# Side-chain edits at an antibody interface with SRSF11

A phenylalanine on a helix of human serine/arginine-rich splicing factor 11 (SRSF11) formed the centre of the site examined here, surrounded by the loops of an antibody Fv. Every statement about binding rests on the evaluation of predicted structures, so structures and outcomes alike were computed rather than measured.

Target sequence: EVIQVTNVSPSASSEQMRTLFGFLGKIDELRLFPPDDSPLPVSSRVCFVKFHDPDSAVVAQHLTNTVFVDRALIVVPYAEG

Starting design: VH: QVQLVESGGGVVQPGRSLRLSCAASGFTFSRYAMHWVRQAPGKGLEWVAIISFRGNNEWYADSVKGRFTISRDNSKNTLYLQMNGLRAEDTAVYYCAKSQYMAGFDYWGQGTLVTVSS VL: EIVLTQSPDFQSVTPKEKVTITCRASQSIGSYLHWYQQKPDQSPKLLIKFASISFSGVPSRFSGSGSGTDFTLTINSLEAEDAAAYYCHQYYQKPWTFGPGTKVDIK

Predicted starting complex, target first:
Amino acid sequence: EVIQVTNVSPSASSEQMRTLFGFLGKIDELRLFPPDDSPLPVSSRVCFVKFHDPDSAVVAQHLTNTVFVDRALIVVPYAEG
Amino acid sequence: QVQLVESGGGVVQPGRSLRLSCAASGFTFSRYAMHWVRQAPGKGLEWVAIISFRGNNEWYADSVKGRFTISRDNSKNTLYLQMNGLRAEDTAVYYCAKSQYMAGFDYWGQGTLVTVSS
Amino acid sequence: EIVLTQSPDFQSVTPKEKVTITCRASQSIGSYLHWYQQKPDQSPKLLIKFASISFSGVPSRFSGSGSGTDFTLTINSLEAEDAAAYYCHQYYQKPWTFGPGTKVDIK
């Protein structure tokens, strides 16, 4: 039920990520690193998304190689255990 | 070859109900969020509602919240809009639109006209 | 809710001339701004996504620019078939809103 999303544009906020992955289903938790208010200059961000329905996490992997903002996302399952 | 075809529009009196359908083809329907967008005659565009890939997450414009229900049947490649408590200000062409992963609405149907008039 | 305004409301333009349409957002929306064309009696068509990226099949005479609050759609050399209404659309936060439109006619 959790995915790891990498290669996220540094200009993408947690709100934009929540909107994007909300297309797949209800989100229980989303965390973006570095967070929205970080002053840290980064070349990319990492986002973790926990879906209410685990099947949404499976469908979300279809977004791998989808260009979001300026670069292609990498969406993989996150095995928290 | 993406095709969206709306149906179910017509003339109805205020307070009545109407159900719109949108038949989809030419893409894997269950992999895209779907929207309804409306346009009053001679006016601009207004987003109405969105439904997630599996139909388990929906959002509505404030102007229709509580009165309209978006739904989908992925086995039939069909999007629906149930419109209850119709008002004169709901008079519009209603478009079915495919989401392009927040990049906008890449394909639109031709629309179906709903006229709410006494 | 984010309000989009467009300028001008209406332009009548001689063929081959440049058309400039502006869209202004009531708060910063980054590059989450899209442009649509709606020809008379037709449904809208996506032209520009994320402020500046052309959608598939859009003629090169169309371009978009801007970020934050101020955005521009440019038609470098107007063709007769470009007579249409043009709408900006923000996909930054719900409810997703459209500008009021700019009508472009051929003189």
């Amino acid at each position: 039920e959790v995915i790891q999303v990498t290669n996220v544009s540094p200009s993408a906020s947690s709100e934009q990520m929540r909107t994007l992955f909300g297309f797949l289903g209800k989100i229980d938790e989303l965390r973006l690193f570095p967070p929205d208010d970080s002053p840290l200059p980064v070349s990319s961000r990492v986002c973790f998304v926990k879906f209410h329905d685990p099947d949404s996490a499976v469908v979300a992997q279809h977004l791998t190689n989808t260009v979001f903002v300026d670069r292609a996302l990498i969406v993989v399952p996150y095995a928290e255990g | 070859q993406v095709q969206l075809v709306e149906s179910g529009g017509g003339v109805v009196q205020p307070g009545r109900s109407l159900r719109l359908s949108c038949a989809a083809s030419g893409f894997t329907f269950s992999r895209y969020a779907m929207h309804w967008v409306r346009q009053a005659p001679g006016k601009g565009l207004e987003w109405v509602a969105i439904i997630s890939f599996r139909g388990n997450n929906e959002w509505y414009a404030d102007s229709v919240k509580g009165r309209f229900t978006i739904s989908r049947d992925n086995s039939k490649n069909t999007l629906y809009l149930q419109m209850n408590g119709l008002r004169a200000e709901d008079t519009a062409v209603y478009y079915c639109a495919k989401s392009q992963y927040m990049a906008g609405f890449d394909y639109w149907g031709q629309g179906t006209l709903v006229t709410v008039s006494s | 809710e984010i309000v989009l305004t467009q300028s001008p409301d209406f332009q009548s333009v001689t063929p081959k001339e440049k058309v400039t349409i502006t869209c202004r957002a009531s708060q910063s929306i980054g590059s989450y701004l899209h442009w649509y064309q709606q020809k008379p009696d037709q449904s809208p068509k996506l032209l520009i996504k994320f402020a500046s990226i052309s959608f598939s099949g859009v003629p090169s005479r169309f371009s978009g620019s801007g970020s934050g609050t101020d955005f521009t759609l440019t038609i470098n050399s107007l063709e007769a078939e470009d007579a249409a209404a043009y709408y900006c659309h923000q996909y930054y936060q719900k409810p997703w809103t459209f500008g009021p439109g700019t009508k472009v006619d051929i003189k």

Antibody residues are marked HC (heavy chain) or LC (light chain) and numbered sequentially along each chain; unmarked residues belong to the target.

In the starting model, target Phe23 was enclosed by HC Ala33, HC Ile50, HC Ser52, HC Phe53, HC Met102 and LC Tyr91. On one side, CDR-H2 followed the target from Gly22 to Lys26, and HC Arg54 formed salt bridges with Asp53 and Asp55. On the other, LC aromatic residues met Gln16, Thr19, Phe68 and Val69.

## HC Y101F and LC Q93N

Predicted binding deteriorated after HC Y101F and LC Q93N, and the starting design was kept. HC Tyr101, in CDR-H3, had rested against Leu20, Leu63 and Thr66, whereas LC Gln93, in CDR-L3, had only grazed Glu15. The mutant could not be placed reliably on the target. The tyrosine hydroxyl may have suited this partly polar patch, but its removal was not tested alone.

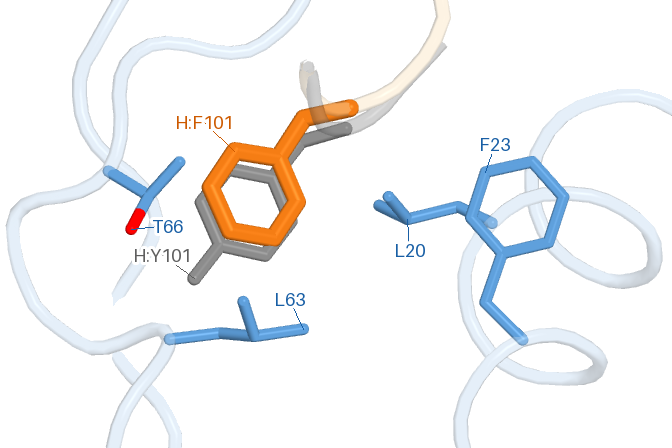
HC Y101F beside target Leu20, Phe23, Leu63 and Thr66, with the old side chain in gray, the new one in orange and target residues in blue. Dashes in these pictures mark polar contacts in a single prediction; the discussion ignores those that don't recur across predictions.

## HC A33M and HC S52F

Compared with the starting design, the mutant carrying HC A33M and HC S52F showed a loss of predicted affinity and was set aside. HC Ala33 in CDR-H1 and HC Ser52 in CDR-H2 had both lined the space around Phe23. No dependable binding geometry emerged with the larger side chains, either of which could have crowded the target ring.

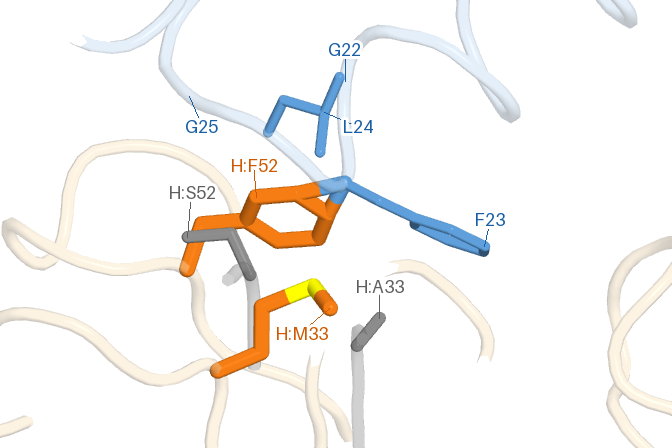
HC A33M and HC S52F with target Gly22, Phe23, Leu24 and Gly25.

## HC N56D and LC Q93H

Carrying HC N56D and LC Q93H, the binder was essentially unchanged in modelled binding, and neither edit was retained. HC Asn56, in CDR-H2, had merely skimmed the target; the aspartate lay against Gly25 and Lys26 and hydrogen-bonded to the Lys26 backbone. LC His93 bonded to Glu15. These additions may have been offset elsewhere, since HC Asn57 lost its packing against Gly25, as did HC Met102 against Gln16.

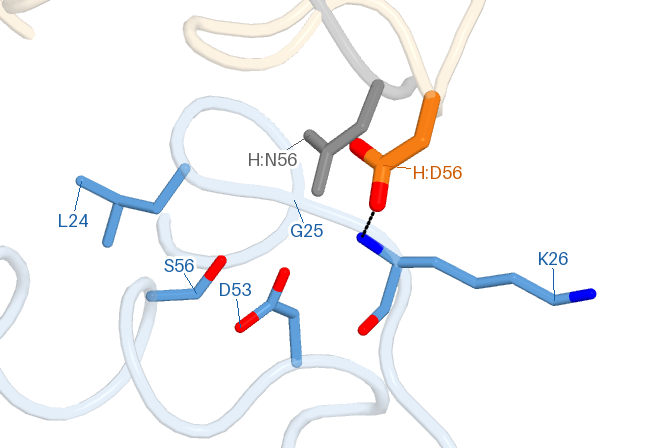
HC N56D with target Leu24, Gly25, Lys26, Asp53 and Ser56.

## LC Y92W and LC Q93K

Predicted binding improved after the CDR-L3 edits LC Y92W and LC Q93K, and this mutant became the best design so far. LC Trp92 preserved the tyrosine's contact and main-chain hydrogen bond with Gln16, while its larger ring also reached Val69. LC Lys93 settled against Glu15, bringing a positive charge near that acid, although no salt bridge was seen. Elsewhere, HC Asn56 gained a bond to the Lys26 backbone. Either edit could have supplied the benefit.

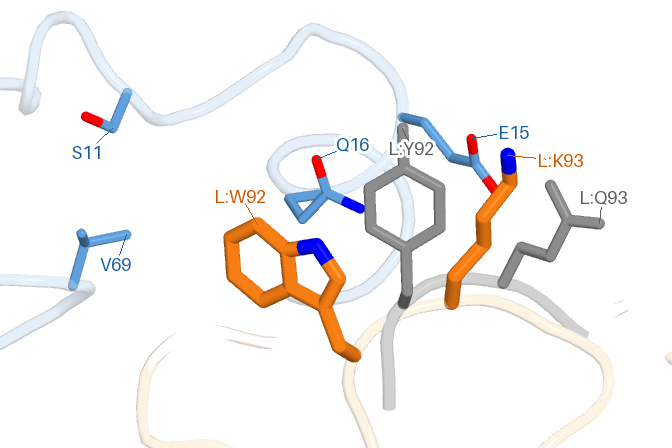
LC Y92W and LC Q93K with target Ser11, Glu15, Gln16 and Val69.

## HC S99N

In comparison with the best design so far, the HC S99N mutant showed no appreciable change in computed affinity and was not kept. HC Ser99, in CDR-H3, had scarcely reached Phe23. Asparagine made fuller contact with the ring, but HC Ser52 lost its own, suggesting that packing had been redistributed.

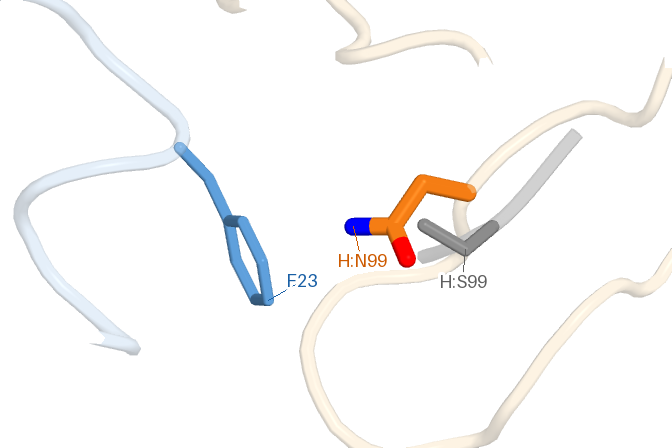
HC S99N beside target Phe23.

## HC N57Q

With HC N57Q, the binder was severely impaired in predicted binding, and the edit was dropped. HC Asn57, in CDR-H2, had hydrogen-bonded to the backbones of Gly22 and Gly25 while lying against Gly25 and Lys26. The mutant's position on the target was uncertain. Glutamine carries the same amide one methylene farther out, which probably spoiled the fit to backbone groups with little freedom to adjust.

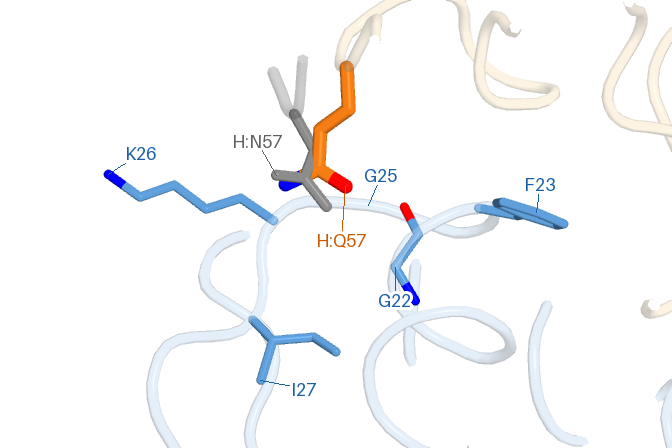
HC N57Q with target Gly22, Phe23, Gly25, Lys26 and Ile27.

## HC S99D

Modelled binding improved after HC S99D, which was carried forward. Aspartate contacted Phe23 more fully than serine had, but so had asparagine without benefit, so this contact did not explain the gain. The charge may instead have influenced the neighbouring loops. HC Tyr101 regained a contact with Thr66, HC Arg54 bonded to target Ser56, and HC Asn56 shifted its hydrogen bond from the backbone of Lys26 to that of Leu24.

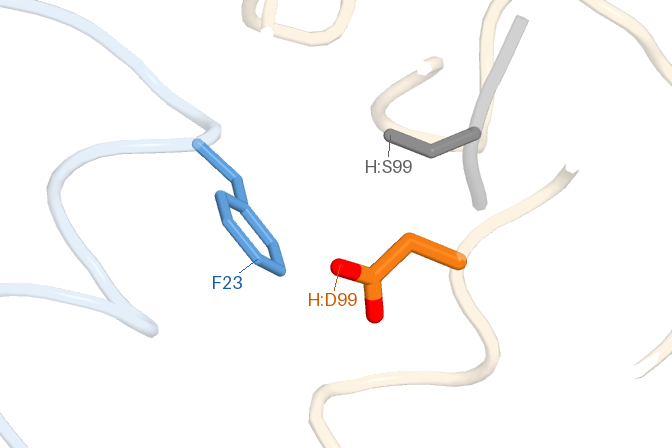
HC S99D beside target Phe23.

## HC N57Q and LC Y32N

Relative to the best design so far, the mutant carrying HC N57Q and LC Y32N showed a large loss of predicted affinity and was discarded. HC Gln57 bonded to the backbone of Lys26 instead of Gly22. In CDR-L1, LC Tyr32 had bonded to the Ser11 backbone and touched Gln16 and Val69, whereas the smaller asparagine engaged only Gln16. Since HC N57Q had already been damaging alone, the cost of losing the ring remained unclear.

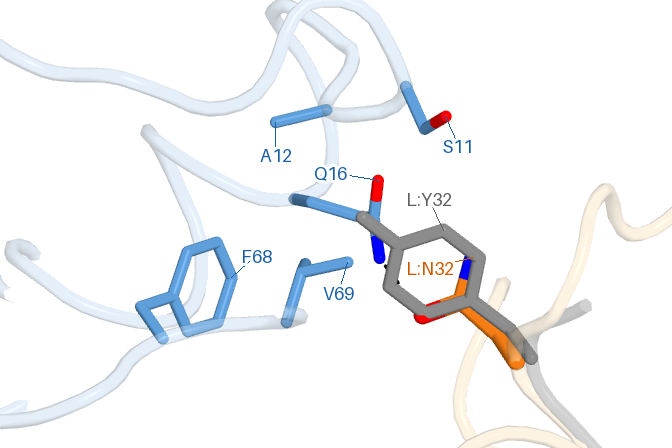
LC Y32N with target Ser11, Ala12, Gln16, Phe68 and Val69.

## HC S52I and HC D99I

Carrying HC S52I and HC D99I, the binder was greatly impaired in computed binding, and both edits were rejected. The serine and aspartate had each adjoined Phe23, and their replacement left no trustworthy model of the complex. Although isoleucine often suits an aromatic neighbour, its branched bulk or lack of polarity may have disturbed one or both positions.

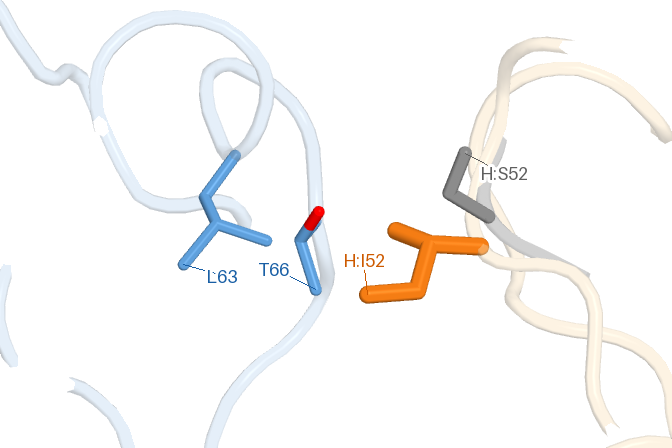
HC S52I with target Leu63 and Thr66, the previous binder superimposed on the new pose.

## HC F53V and LC Y32F

Predicted binding remained comparable after HC F53V and LC Y32F, and neither was adopted. In CDR-H2, HC Val53 gave up packing against Phe23 but retained the Leu24 contact and the backbone-to-backbone bond with Phe23, which requires no ring. LC Phe32, lacking a hydroxyl, lost the bond to Ser11 but added contact with Phe68. Both positions appeared to tolerate these hydrophobic replacements, although opposing effects could have cancelled.

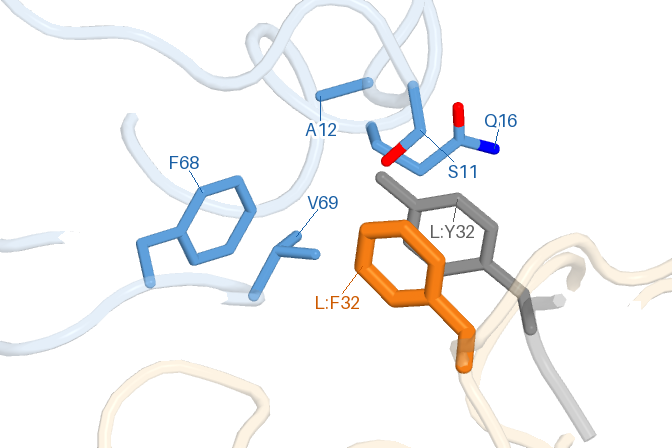
LC Y32F with target Ser11, Ala12, Gln16, Phe68 and Val69.

## LC Y32W and LC I53Q

Compared with the best design so far, the mutant carrying LC Y32W and LC I53Q showed a gain in predicted affinity, and both edits were kept. LC Trp32 maintained the bond to the Ser11 backbone and the contacts with Gln16 and Val69, and extended to Ala12 and Phe68. LC Lys94 also gained a hydrogen bond to Thr19. In CDR-L2, LC Gln53 only brushed Val69, as isoleucine had. The indole, combining a broad face with a hydrogen-bond donor, offered a plausible explanation, but neither edit was isolated.

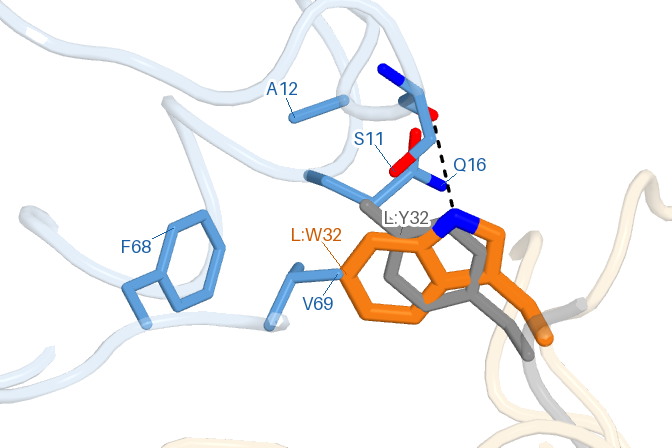
LC Y32W with target Ser11, Ala12, Gln16, Phe68 and Val69.

## LC W96H

With LC W96H, the binder was sharply impaired in modelled binding, so tryptophan stayed. LC Trp96, in CDR-L3, had leaned against Thr19, one helical turn from Phe23. The histidine mutant had no well-defined placement. Its smaller, more polar ring may have left a gap beside the helix or given less support to the adjacent antibody loops.

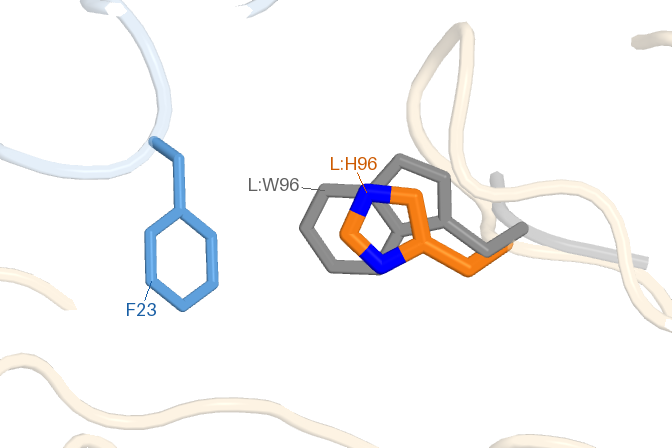
LC W96H with target Phe23, the previous binder superimposed on the new pose.

## HC N56Y

Computed binding deteriorated after HC N56Y, which was not retained. The asparagine had hydrogen-bonded to the Leu24 backbone, whereas tyrosine made only glancing contact with Gly25 and Lys26. HC Asn57 also lost contact with Lys26, and HC Trp59 with Gly22. Given the earlier tolerance of aspartate in a paired edit, this position seemed to suit a short polar side chain.

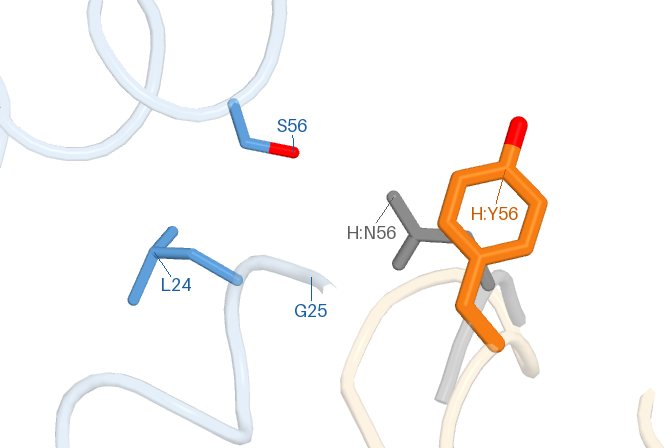
HC N56Y with target Leu24, Gly25 and Ser56.

## HC N57Q and LC Q53T

Against the best design so far, the mutant carrying HC N57Q and LC Q53T showed a loss of expected affinity and was set aside. HC Gln57 still lay along Gly25 and Lys26 but made neither of the asparagine's bonds to the Gly22 and Gly25 backbones. LC Thr53 had no persistent target contact, where glutamine had brushed Val69. The result agreed with the other HC Gln57 mutants, although the LC edit may have contributed.

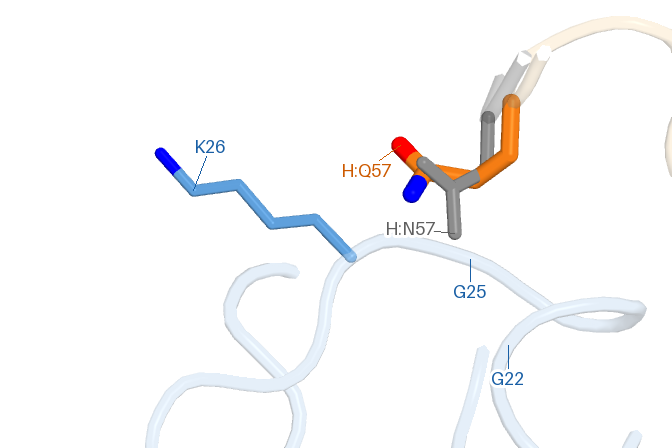
HC N57Q with target Gly22, Gly25 and Lys26.

## The design with HC S99D and LC Y32W, I53Q, Y92W and Q93K

The best design overall combined these five edits. It was predicted to bind far better than the starting design, and its interface was modelled with confidence.

Final design: VH: QVQLVESGGGVVQPGRSLRLSCAASGFTFSRYAMHWVRQAPGKGLEWVAIISFRGNNEWYADSVKGRFTISRDNSKNTLYLQMNGLRAEDTAVYYCAKDQYMAGFDYWGQGTLVTVSS VL: EIVLTQSPDFQSVTPKEKVTITCRASQSIGSWLHWYQQKPDQSPKLLIKFASQSFSGVPSRFSGSGSGTDFTLTINSLEAEDAAAYYCHQYWKKPWTFGPGTKVDIK

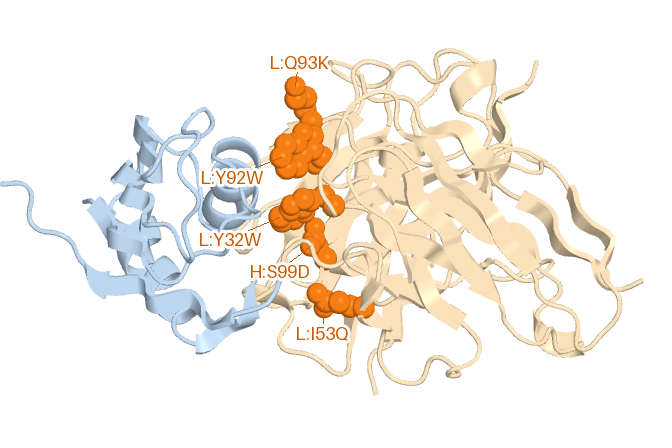
The whole final complex, with the target in pale blue, the binder in pale orange and side chains that differ from the start as orange spheres.

## What the predictions favoured

The predictions favoured a close enclosure of target Phe23, with small residues at HC 33 and HC 52, aspartate at HC 99, and hydrophobic side chains at HC 50, HC 53 and HC 102. Along the target backbone from Gly22 to Lys26, they favoured short hydrogen-bonding side chains at HC 56 and especially HC 57, where asparagine was preferred. Broad aromatics suited the remaining surface: LC Trp32 and LC Trp92 over Gln16 and Val69, LC Trp96 against Thr19, and HC Tyr101 beside Leu20 and Thr66. Lysine at LC 93 was compatible with the nearby Glu15.

The clearest changes to avoid were lengthening HC Asn57 to glutamine, reducing LC Trp96 to histidine and placing tyrosine at HC 56. Paired edits also argued, less directly, against adding bulk around Phe23 or removing the hydroxyl of HC Tyr101.